# Fitting a nanobody to 5-hydroxyisourate hydrolase

How do you cover a surface that is oily and polar at once? This site on bacterial 5-hydroxyisourate hydrolase mixes leucines, prolines and tyrosines with histidines, an asparagine and charged groups. Burying carbon is generally favorable, but polar groups stripped of water need new partners.

Every structure and binding outcome here is computed rather than measured.

Target sequence: MSLSTHVLDNATGEPARGVPVRLERRDGDGWTPVADGRTDTDGRLRDWVPAGAWGAGAYRLVFDTADHIGPDAFFPEVAVVFQVADPARHHHVPLLLSPYGYTTYRGS

Starting nanobody: QLQLVESGGGLVQAGGSMRLSCAASRNIDFFDMGWHRQAPGKQRELVAKILGDITEYADSVKGRFTISRDNTKNTVYLQMNSLKVEDTAVYYCAALDLDYEKYYWGQGTQVTVSS

Here is the predicted structure of the unmutated complex.
Amino acid sequence: MSLSTHVLDNATGEPARGVPVRLERRDGDGWTPVADGRTDTDGRLRDWVPAGAWGAGAYRLVFDTADHIGPDAFFPEVAVVFQVADPARHHHVPLLLSPYGYTTYRGS
Amino acid sequence: QLQLVESGGGLVQAGGSMRLSCAASRNIDFFDMGWHRQAPGKQRELVAKILGDITEYADSVKGRFTISRDNTKNTVYLQMNSLKVEDTAVYYCAALDLDYEKYYWGQGTQVTVSS
Repeated sequence: MSLSTHVLDNATGEPARGVPVRLERRDGDGWTPVADGRTDTDGRLRDWVPAGAWGAGAYRLVFDTADHIGPDAFFPEVAVVFQVADPARHHHVPLLLSPYGYTTYRGS
Repeated sequence: QLQLVESGGGLVQAGGSMRLSCAASRNIDFFDMGWHRQAPGKQRELVAKILGDITEYADSVKGRFTISRDNTKNTVYLQMNSLKVEDTAVYYCAALDLDYEKYYWGQGTQVTVSS
């Protein structure tokens, strides 16, 4: 059990494929790399976090939204910090991306 | 499945107003509802969206267009004022199901703004 995400592009109304995403774990005053990947053709990223790297703690998902939108993106990068209390439970953190807004939440 | 049916489109003079309606086949309380448009030869673009009471607008329509919803009627509206020729497009109602993370689209309604 680990972490998945899903990037949906509200401007086009389609999944956002090929978006670079990295996962970092809070480590003292900083962040340690845990995993990175790109969303698939359905805009999803799952089964991408190494089993030995997943545990309880605070994490940051970082989406390279400029790679998808282009260099003039208002949100060139989106970072979402969230807590994992029970790493045995699946965590899903999607990103709904609009030109001048975004929504994230704990999904299924 | 969710079905969406747009109405209210047609021909209007520049500077005029028009109201589009989108009737949903079921409850839309927890959908991210919106309007997109596609002008000839262009990609579909977001016009306005509404989730709960939070709204977002494309820069090109801010101050002229207003999205609203009536959840008791499962209907979303787009009030379009001060219309410009550049607003000519097919307008599509869109619904994003946050649980299934899936878009649903209407068939579109034509808006034509004449000079």

Numbering is sequential along each chain and follows no antibody scheme. Each trial alters the best design so far, called the reference. All substitutions are in the binder, whose variable loops are CDR1, CDR2 and CDR3.

## Trial 1: Glu56Val and Leu98Trp

Glu56 in CDR2 grazes target residues Ser98 to Gly101. Binder Leu98 in CDR3 rests against target Tyr105, with a backbone hydrogen bond.

Q: Which way does predicted affinity move?

A: Downward. The variant cannot be placed reliably, so the starting design stays. Tryptophan may be too bulky here, though either substitution could be responsible.

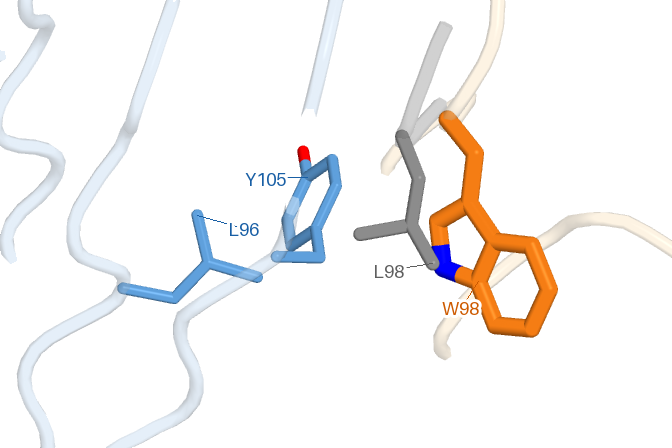
Leu98Trp is overlaid on the reference pose near target Leu96 and Tyr105, with the old side chain gray, the new one orange and target residues blue. Throughout, dashed lines are the polar contacts of just the one model drawn; the text goes by what most predictions agree on, which may be fewer bonds.

## Trial 2: Glu56His and Tyr103Gln

Glu56 makes only glancing contact. Tyr103 in CDR3 lies against target Asn10 and Gly13 and hydrogen-bonds to the asparagine.

Q: Is this pair a predicted upgrade?

A: No, a downgrade, with no dependable binding geometry. Glutamine can still form hydrogen bonds, so the missing ring may matter, but its effect is entangled with that of Glu56His.

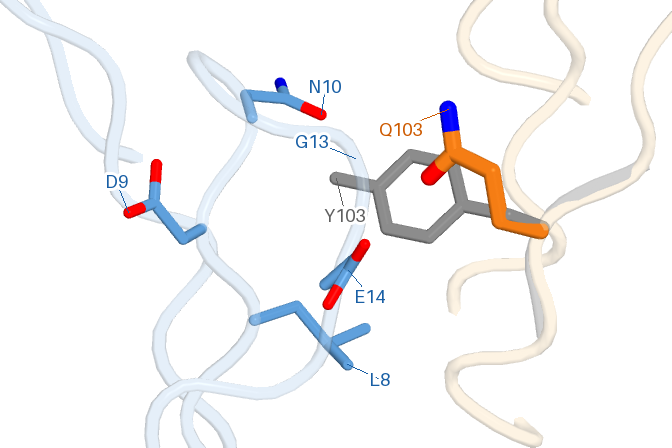
Tyr103Gln is overlaid on the reference pose near target Asn10 and Gly13.

## Trial 3: Glu56Met and Tyr103Trp

The same binder residues change: Glu56 beside target Ser98, and Tyr103 on target Asn10 and Gly13.

Q: Is predicted binding better, worse or the same?

A: Far better. Met56 settles against target Ser98 and Pro99. Trp103 gives up the hydrogen bond but spreads over target Leu8, Asp9, Asn10, Gly13 and Glu14. Elsewhere, binder Asp32 gains a hydrogen bond to target Asn10, while binder Leu51 and Glu101 reach target Thr103 and Leu8, respectively. Broader packing plausibly explains the gain, and both substitutions enter the reference.

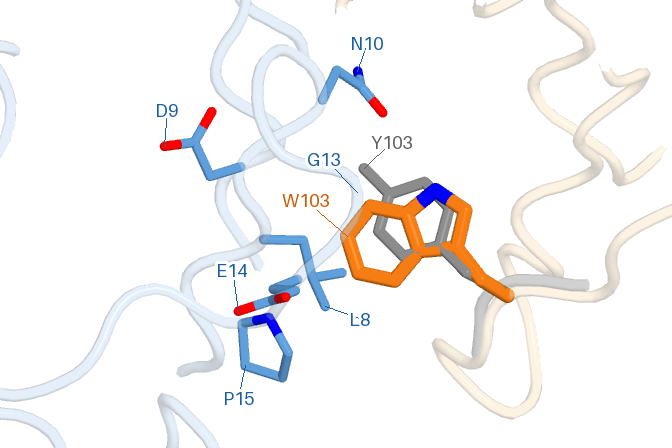
Tyr103Trp is shown with target Leu8, Asp9, Asn10, Gly13 and Glu14.

## Trial 4: Leu96Asp and Glu101Leu

In CDR3, binder Leu96 touches the target's Leu8 and Leu96. Binder Glu101 hydrogen-bonds to target His6 and His92 and leans on target His6, Leu8 and Pro94.

Q: Is predicted binding preserved, improved or reduced?

A: Greatly reduced, and no trustworthy complex emerges. Placing a charge among leucines and removing the histidines' polar partner could both be costly.

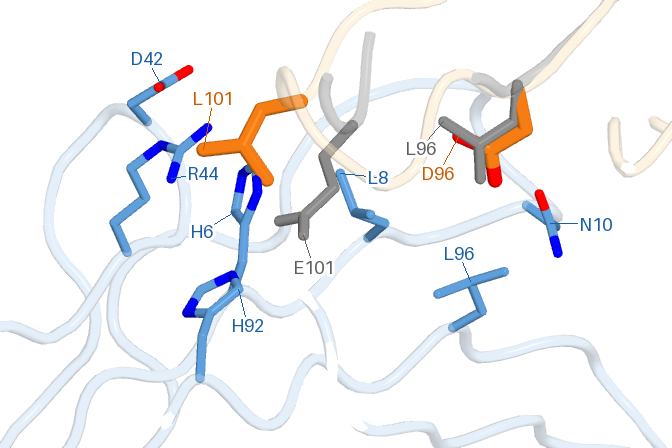
Leu96Asp and Glu101Leu are overlaid on the reference pose near target His6, Leu8, His92 and Leu96.

## Trial 5: Glu101Leu and Trp103Tyr

Binder Glu101 engages the target histidines, while Trp103 covers the patch around target Asn10.

Q: How is this variant expected to bind compared with the reference?

A: Much more weakly, and its placement is uncertain. Leucine cannot reproduce glutamate's hydrogen bonds, and tyrosine offers a smaller face than tryptophan. Either change might account for the drop.

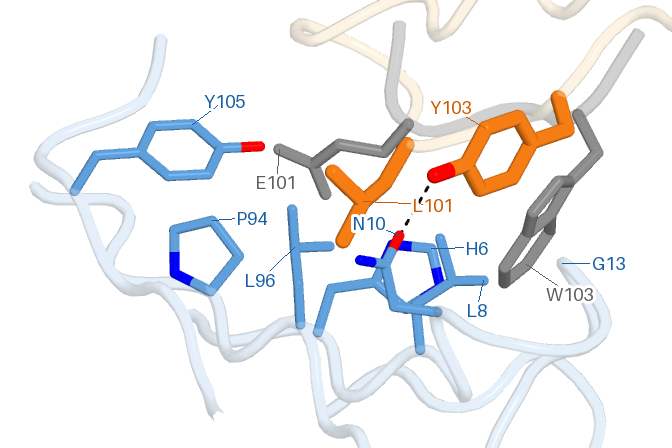
Glu101Leu and Trp103Tyr are shown with target His6, Leu8, Asn10 and Gly13.

## Trial 6: Asp32Glu and Leu51Ser

Asp32 in CDR1 hydrogen-bonds to target Asn10 and touches target Leu96. Leu51 in CDR2 meets target Thr103.

Q: Should this count as a predicted gain of binding?

A: No, it is a heavy loss, with no reliable arrangement to inspect. Glutamate keeps the charge, but its extra carbon may misplace the hydrogen bond. Serine may also sacrifice useful packing.

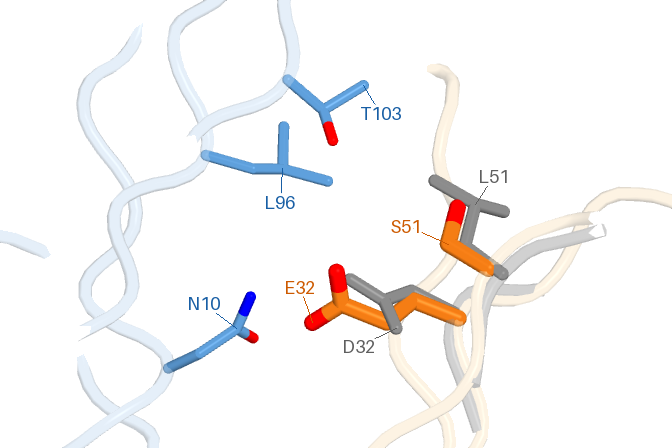
Asp32Glu and Leu51Ser are overlaid on the reference pose near target Asn10, Leu96 and Thr103.

## Trial 7: Leu51Gln and Met56Lys

Binder Leu51 sits against target Thr103, and binder Met56 against target Ser98 and Pro99.

Q: In which direction does computed affinity move?

A: Sharply downward. No convincing fit is found, so contacts cannot explain the result. Both replacements are more polar and might be harder to draw out of water.

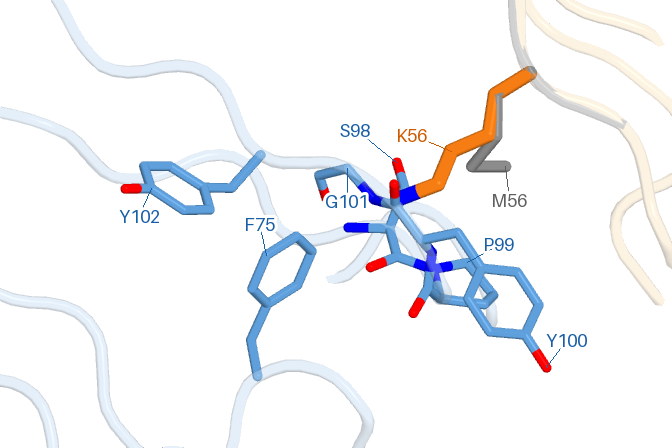
Met56Lys is overlaid on the reference pose near target Ser98, Pro99 and Tyr100.

## Trial 8: Lys49Gln and Glu101Trp

Lys49 in CDR2 touches target Asn10, and binder Glu101 links target His6 and His92.

Q: Do the predictions make this an upgrade?

A: No, a steep downgrade that leaves the binding mode unresolved. A large indole probably suits the glutamate's polar niche poorly, although Lys49Gln may contribute.

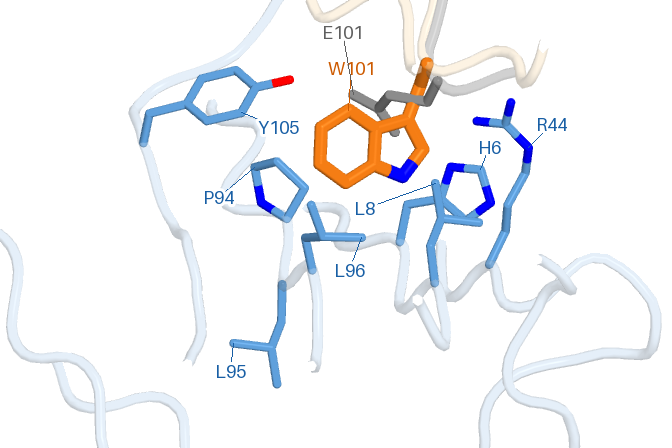
Glu101Trp is shown with target His6, Leu8, Arg44 and Pro94.

## Trial 9: Phe31Met and Met56Glu

Phe31 in CDR1 has no consistent target contact. Met56, which reverts to glutamate, rests on target Ser98 and Pro99.

Q: Is modelled binding better, worse or the same?

A: Better. Glu56 now touches target Tyr100 and hydrogen-bonds to its backbone, while binder Trp103 extends to target Pro15. Met31 also lacks a steady partner. A carboxylate suits backbone amide groups, which may explain the gain, though an indirect effect of Met31 is possible. Both substitutions carry forward.

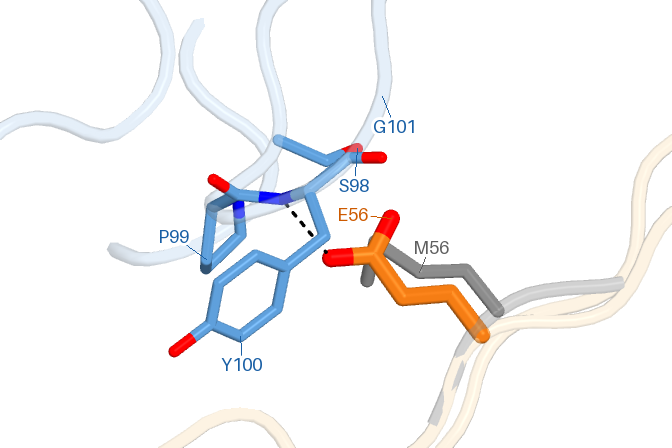
Met56Glu is shown with target Ser98, Pro99, Tyr100 and Gly101.

## Trial 10: Leu96Trp and Trp103Ala

Binder Leu96 meets the target leucines, and Trp103 spans target Leu8 to Asn10 and Gly13 to Pro15.

Q: Is computed binding preserved, improved or reduced?

A: Severely reduced, with no credible placement. Tryptophan may crowd the leucines, while alanine would leave the broad neighboring patch uncovered.

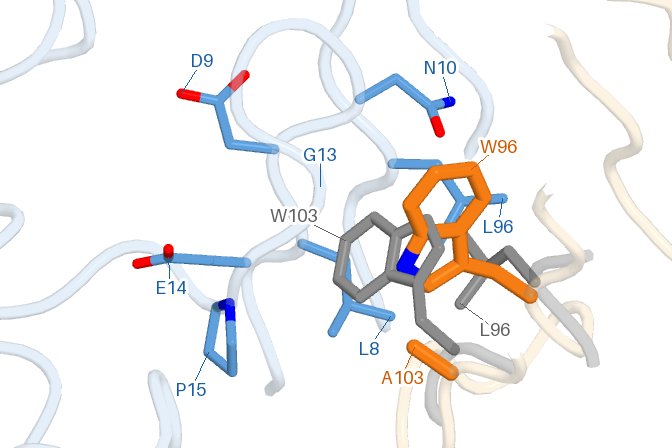
Leu96Trp and Trp103Ala are overlaid on the reference pose near target Leu8, Asn10, Gly13 and Leu96.

## Trial 11: Glu56Ser and Trp103His

Binder Glu56 holds the backbone of target Tyr100, while binder Trp103 lies across target Asn10 and its neighbors.

Q: How does this variant's predicted binding compare with the reference's?

A: It is much weaker, and the geometry is doubtful. Serine may be too short to reach the backbone, and histidine's ring is smaller and more polar than tryptophan's.

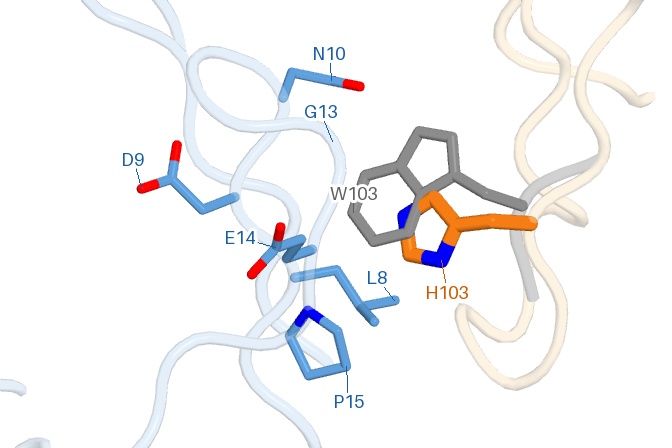
Trp103His is overlaid on the reference pose near target Asn10, Gly13 and Glu14.

## Trial 12: Lys49Leu and Tyr100Glu

Binder Lys49 contacts target Asn10. The binder's own Tyr100, in CDR3, only brushes target Arg44.

Q: Is this variant expected to gain binding?

A: Yes, it gains, and becomes the reference. Leu49 keeps the contact with target Asn10, while Glu100 finds no lasting partner. In the binder framework, Arg44 gains a hydrogen bond to the target's Thr12 backbone and a salt bridge to target Glu14. Binder Leu46 reaches target Pro99, and binder Leu51 leaves target Thr103. The nanobody may be seated a little differently, but neither substitution can claim sole credit.

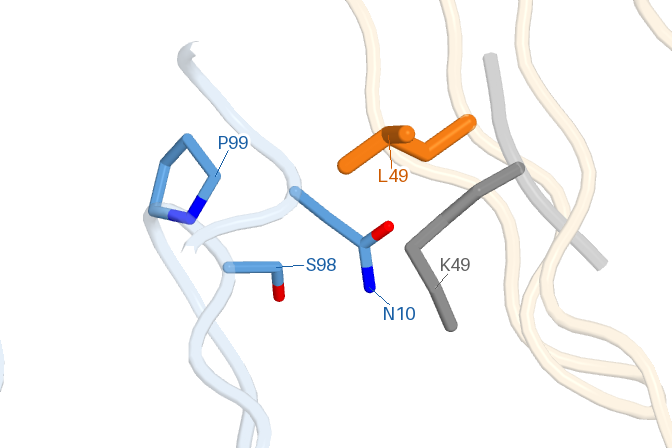
Lys49Leu is shown with target Asn10, Ser98 and Pro99.

## Trial 13: Leu49Lys and Trp103Phe

Binder Leu49 touches target Asn10, and Trp103 now covers target Asn10, Gly13 and Glu14.

Q: Is this an upgrade in predicted binding?

A: No, more of a sidegrade, so the reference stays. Both replacements keep those contacts, and Phe103 adds target Leu8. The framework's salt bridge and its contact with target Pro99 disappear, while binder Leu51 regains target Thr103 and binder Asp59 hydrogen-bonds to target Tyr100. These exchanges may balance, and a phenyl ring appears sufficient in this setting.

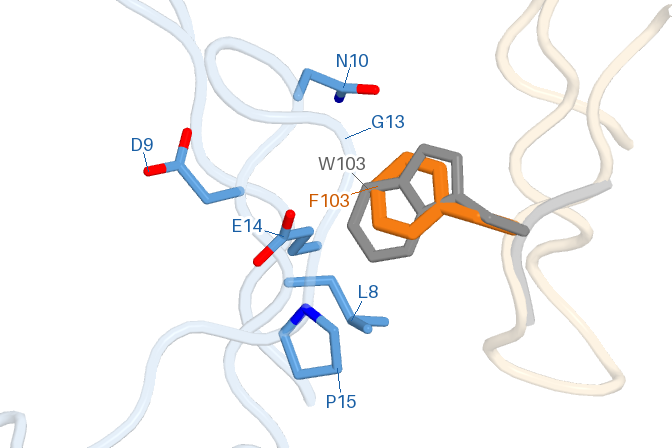
Trp103Phe is shown with target Leu8, Asn10, Gly13 and Glu14.

## Trial 14: Leu51Gln and Glu101Ile

Binder Leu51 skims target Asn10 and Ser98. Binder Glu101 still hydrogen-bonds to target His6 and His92.

Q: Is expected binding better, worse or the same?

A: Far worse. Ile101 preserves the packing against target His6, Leu8 and Pro94 but loses the hydrogen bonds. Gln51 bonds to target Ser98, while binder Glu56 loses its bond to that serine. Leaving the histidines without a polar partner is a likely cost.

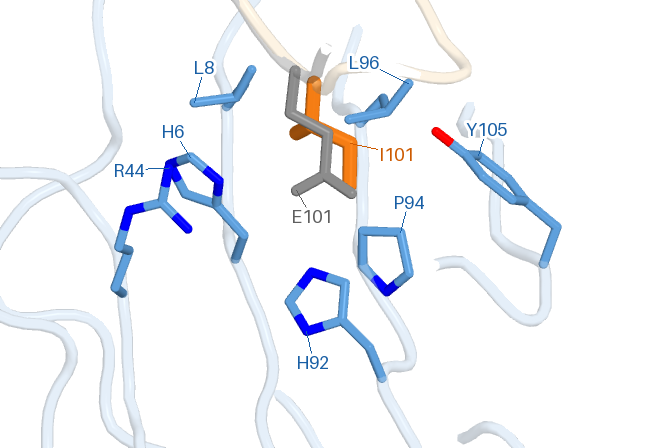
Glu101Ile is shown with target His6, Leu8, His92 and Pro94.

## Trial 15: Leu96Ile and Leu98Tyr

Binder Leu96 contacts target Leu8 and Leu96. Binder Leu98 touches target Leu96 and Tyr105, with a backbone hydrogen bond to the latter.

Q: Is modelled binding preserved, improved or reduced?

A: Reduced. Those contacts survive and Tyr98 adds target Thr103, although binder Glu56 loses its bond to target Ser98. The contacts offer no clear explanation; the new shapes may simply fit less comfortably.

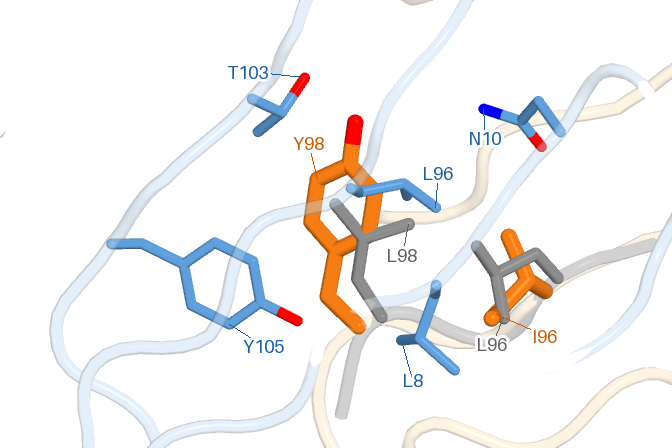
Leu96Ile and Leu98Tyr are shown with target Leu8, Leu96, Thr103 and Tyr105.

## Trial 16: Leu49His and Glu56His

Binder Leu49 rests on target Asn10. Binder Glu56 hydrogen-bonds to target Ser98 and the backbone of target Tyr100 and Gly101.

Q: How is this variant predicted to bind?

A: About as the reference does, so it is not kept. His56 merely grazes target Gly101, but His49 retains target Asn10 and hydrogen-bonds to target Ser98, perhaps compensating. Contacts elsewhere shift as in trial 13.

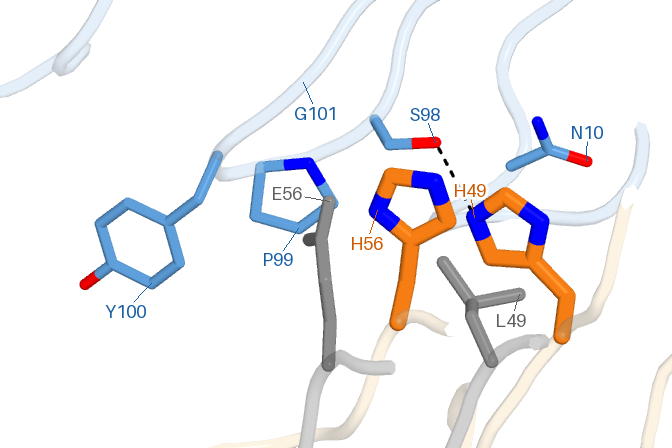
Leu49His and Glu56His are shown with target Asn10, Ser98, Tyr100 and Gly101.

## Trial 17: Asp29Arg and Glu101Met

Asp29 in CDR1 has no persistent target contact, whereas binder Glu101 bridges target His6 and His92.

Q: Should this be considered a predicted gain of binding?

A: No, it loses a great deal. Met101 nestles against target His6, Leu8, Pro94 and Leu96 without the hydrogen bonds, and binder Leu98 loses its packing against target Tyr105. Arg29 makes no steady contact, so the missing carboxylate is the likelier cause.

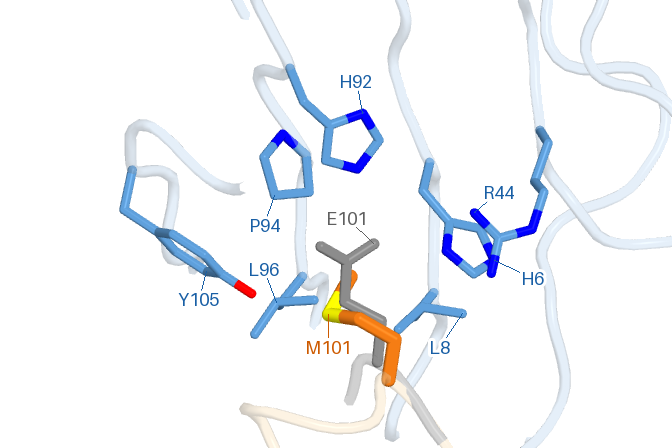
Glu101Met is shown with target His6, His92, Pro94 and Leu96.

## What this target wants from a binder

The best design is that of trial 12, predicted to bind far better than the start. It carries Phe31Met, Lys49Leu, Tyr100Glu and Tyr103Trp.

Final sequence: QLQLVESGGGLVQAGGSMRLSCAASRNIDFMDMGWHRQAPGKQRELVALILGDITEYADSVKGRFTISRDNTKNTVYLQMNSLKVEDTAVYYCAALDLDEEKWYWGQGTQVTVSS

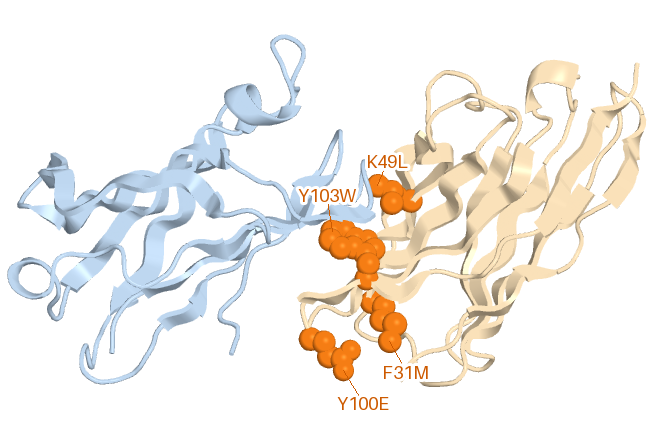
The final complex shows the target in pale blue and the binder in pale orange, with side chains that differ from the start as orange spheres.

Because substitutions come in pairs, preferences at single positions are inferences. In CDR3, the predictions favor glutamate at 101, facing target His6 and His92, and a hydrophobic aromatic ring at 103, over target Asn10 and Gly13. Tryptophan serves there, and phenylalanine does comparably alongside binder Lys49. They also favor leucines at binder positions 96 and 98, against target Leu8, Leu96 and Tyr105.

Around this core, binder Asp32 partners target Asn10, and the framework's Arg44, Leu46 and Trp105 extend the interface. Binder positions 49 and 56 look more flexible: leucine and glutamate suit them, but a pair of histidines fares about as well.

The predictions argue against small or polar replacements at binder position 103, charge or extra bulk at the CDR3 leucines, and above all trading Glu101 for a nonpolar side chain, even one that packs in the same place.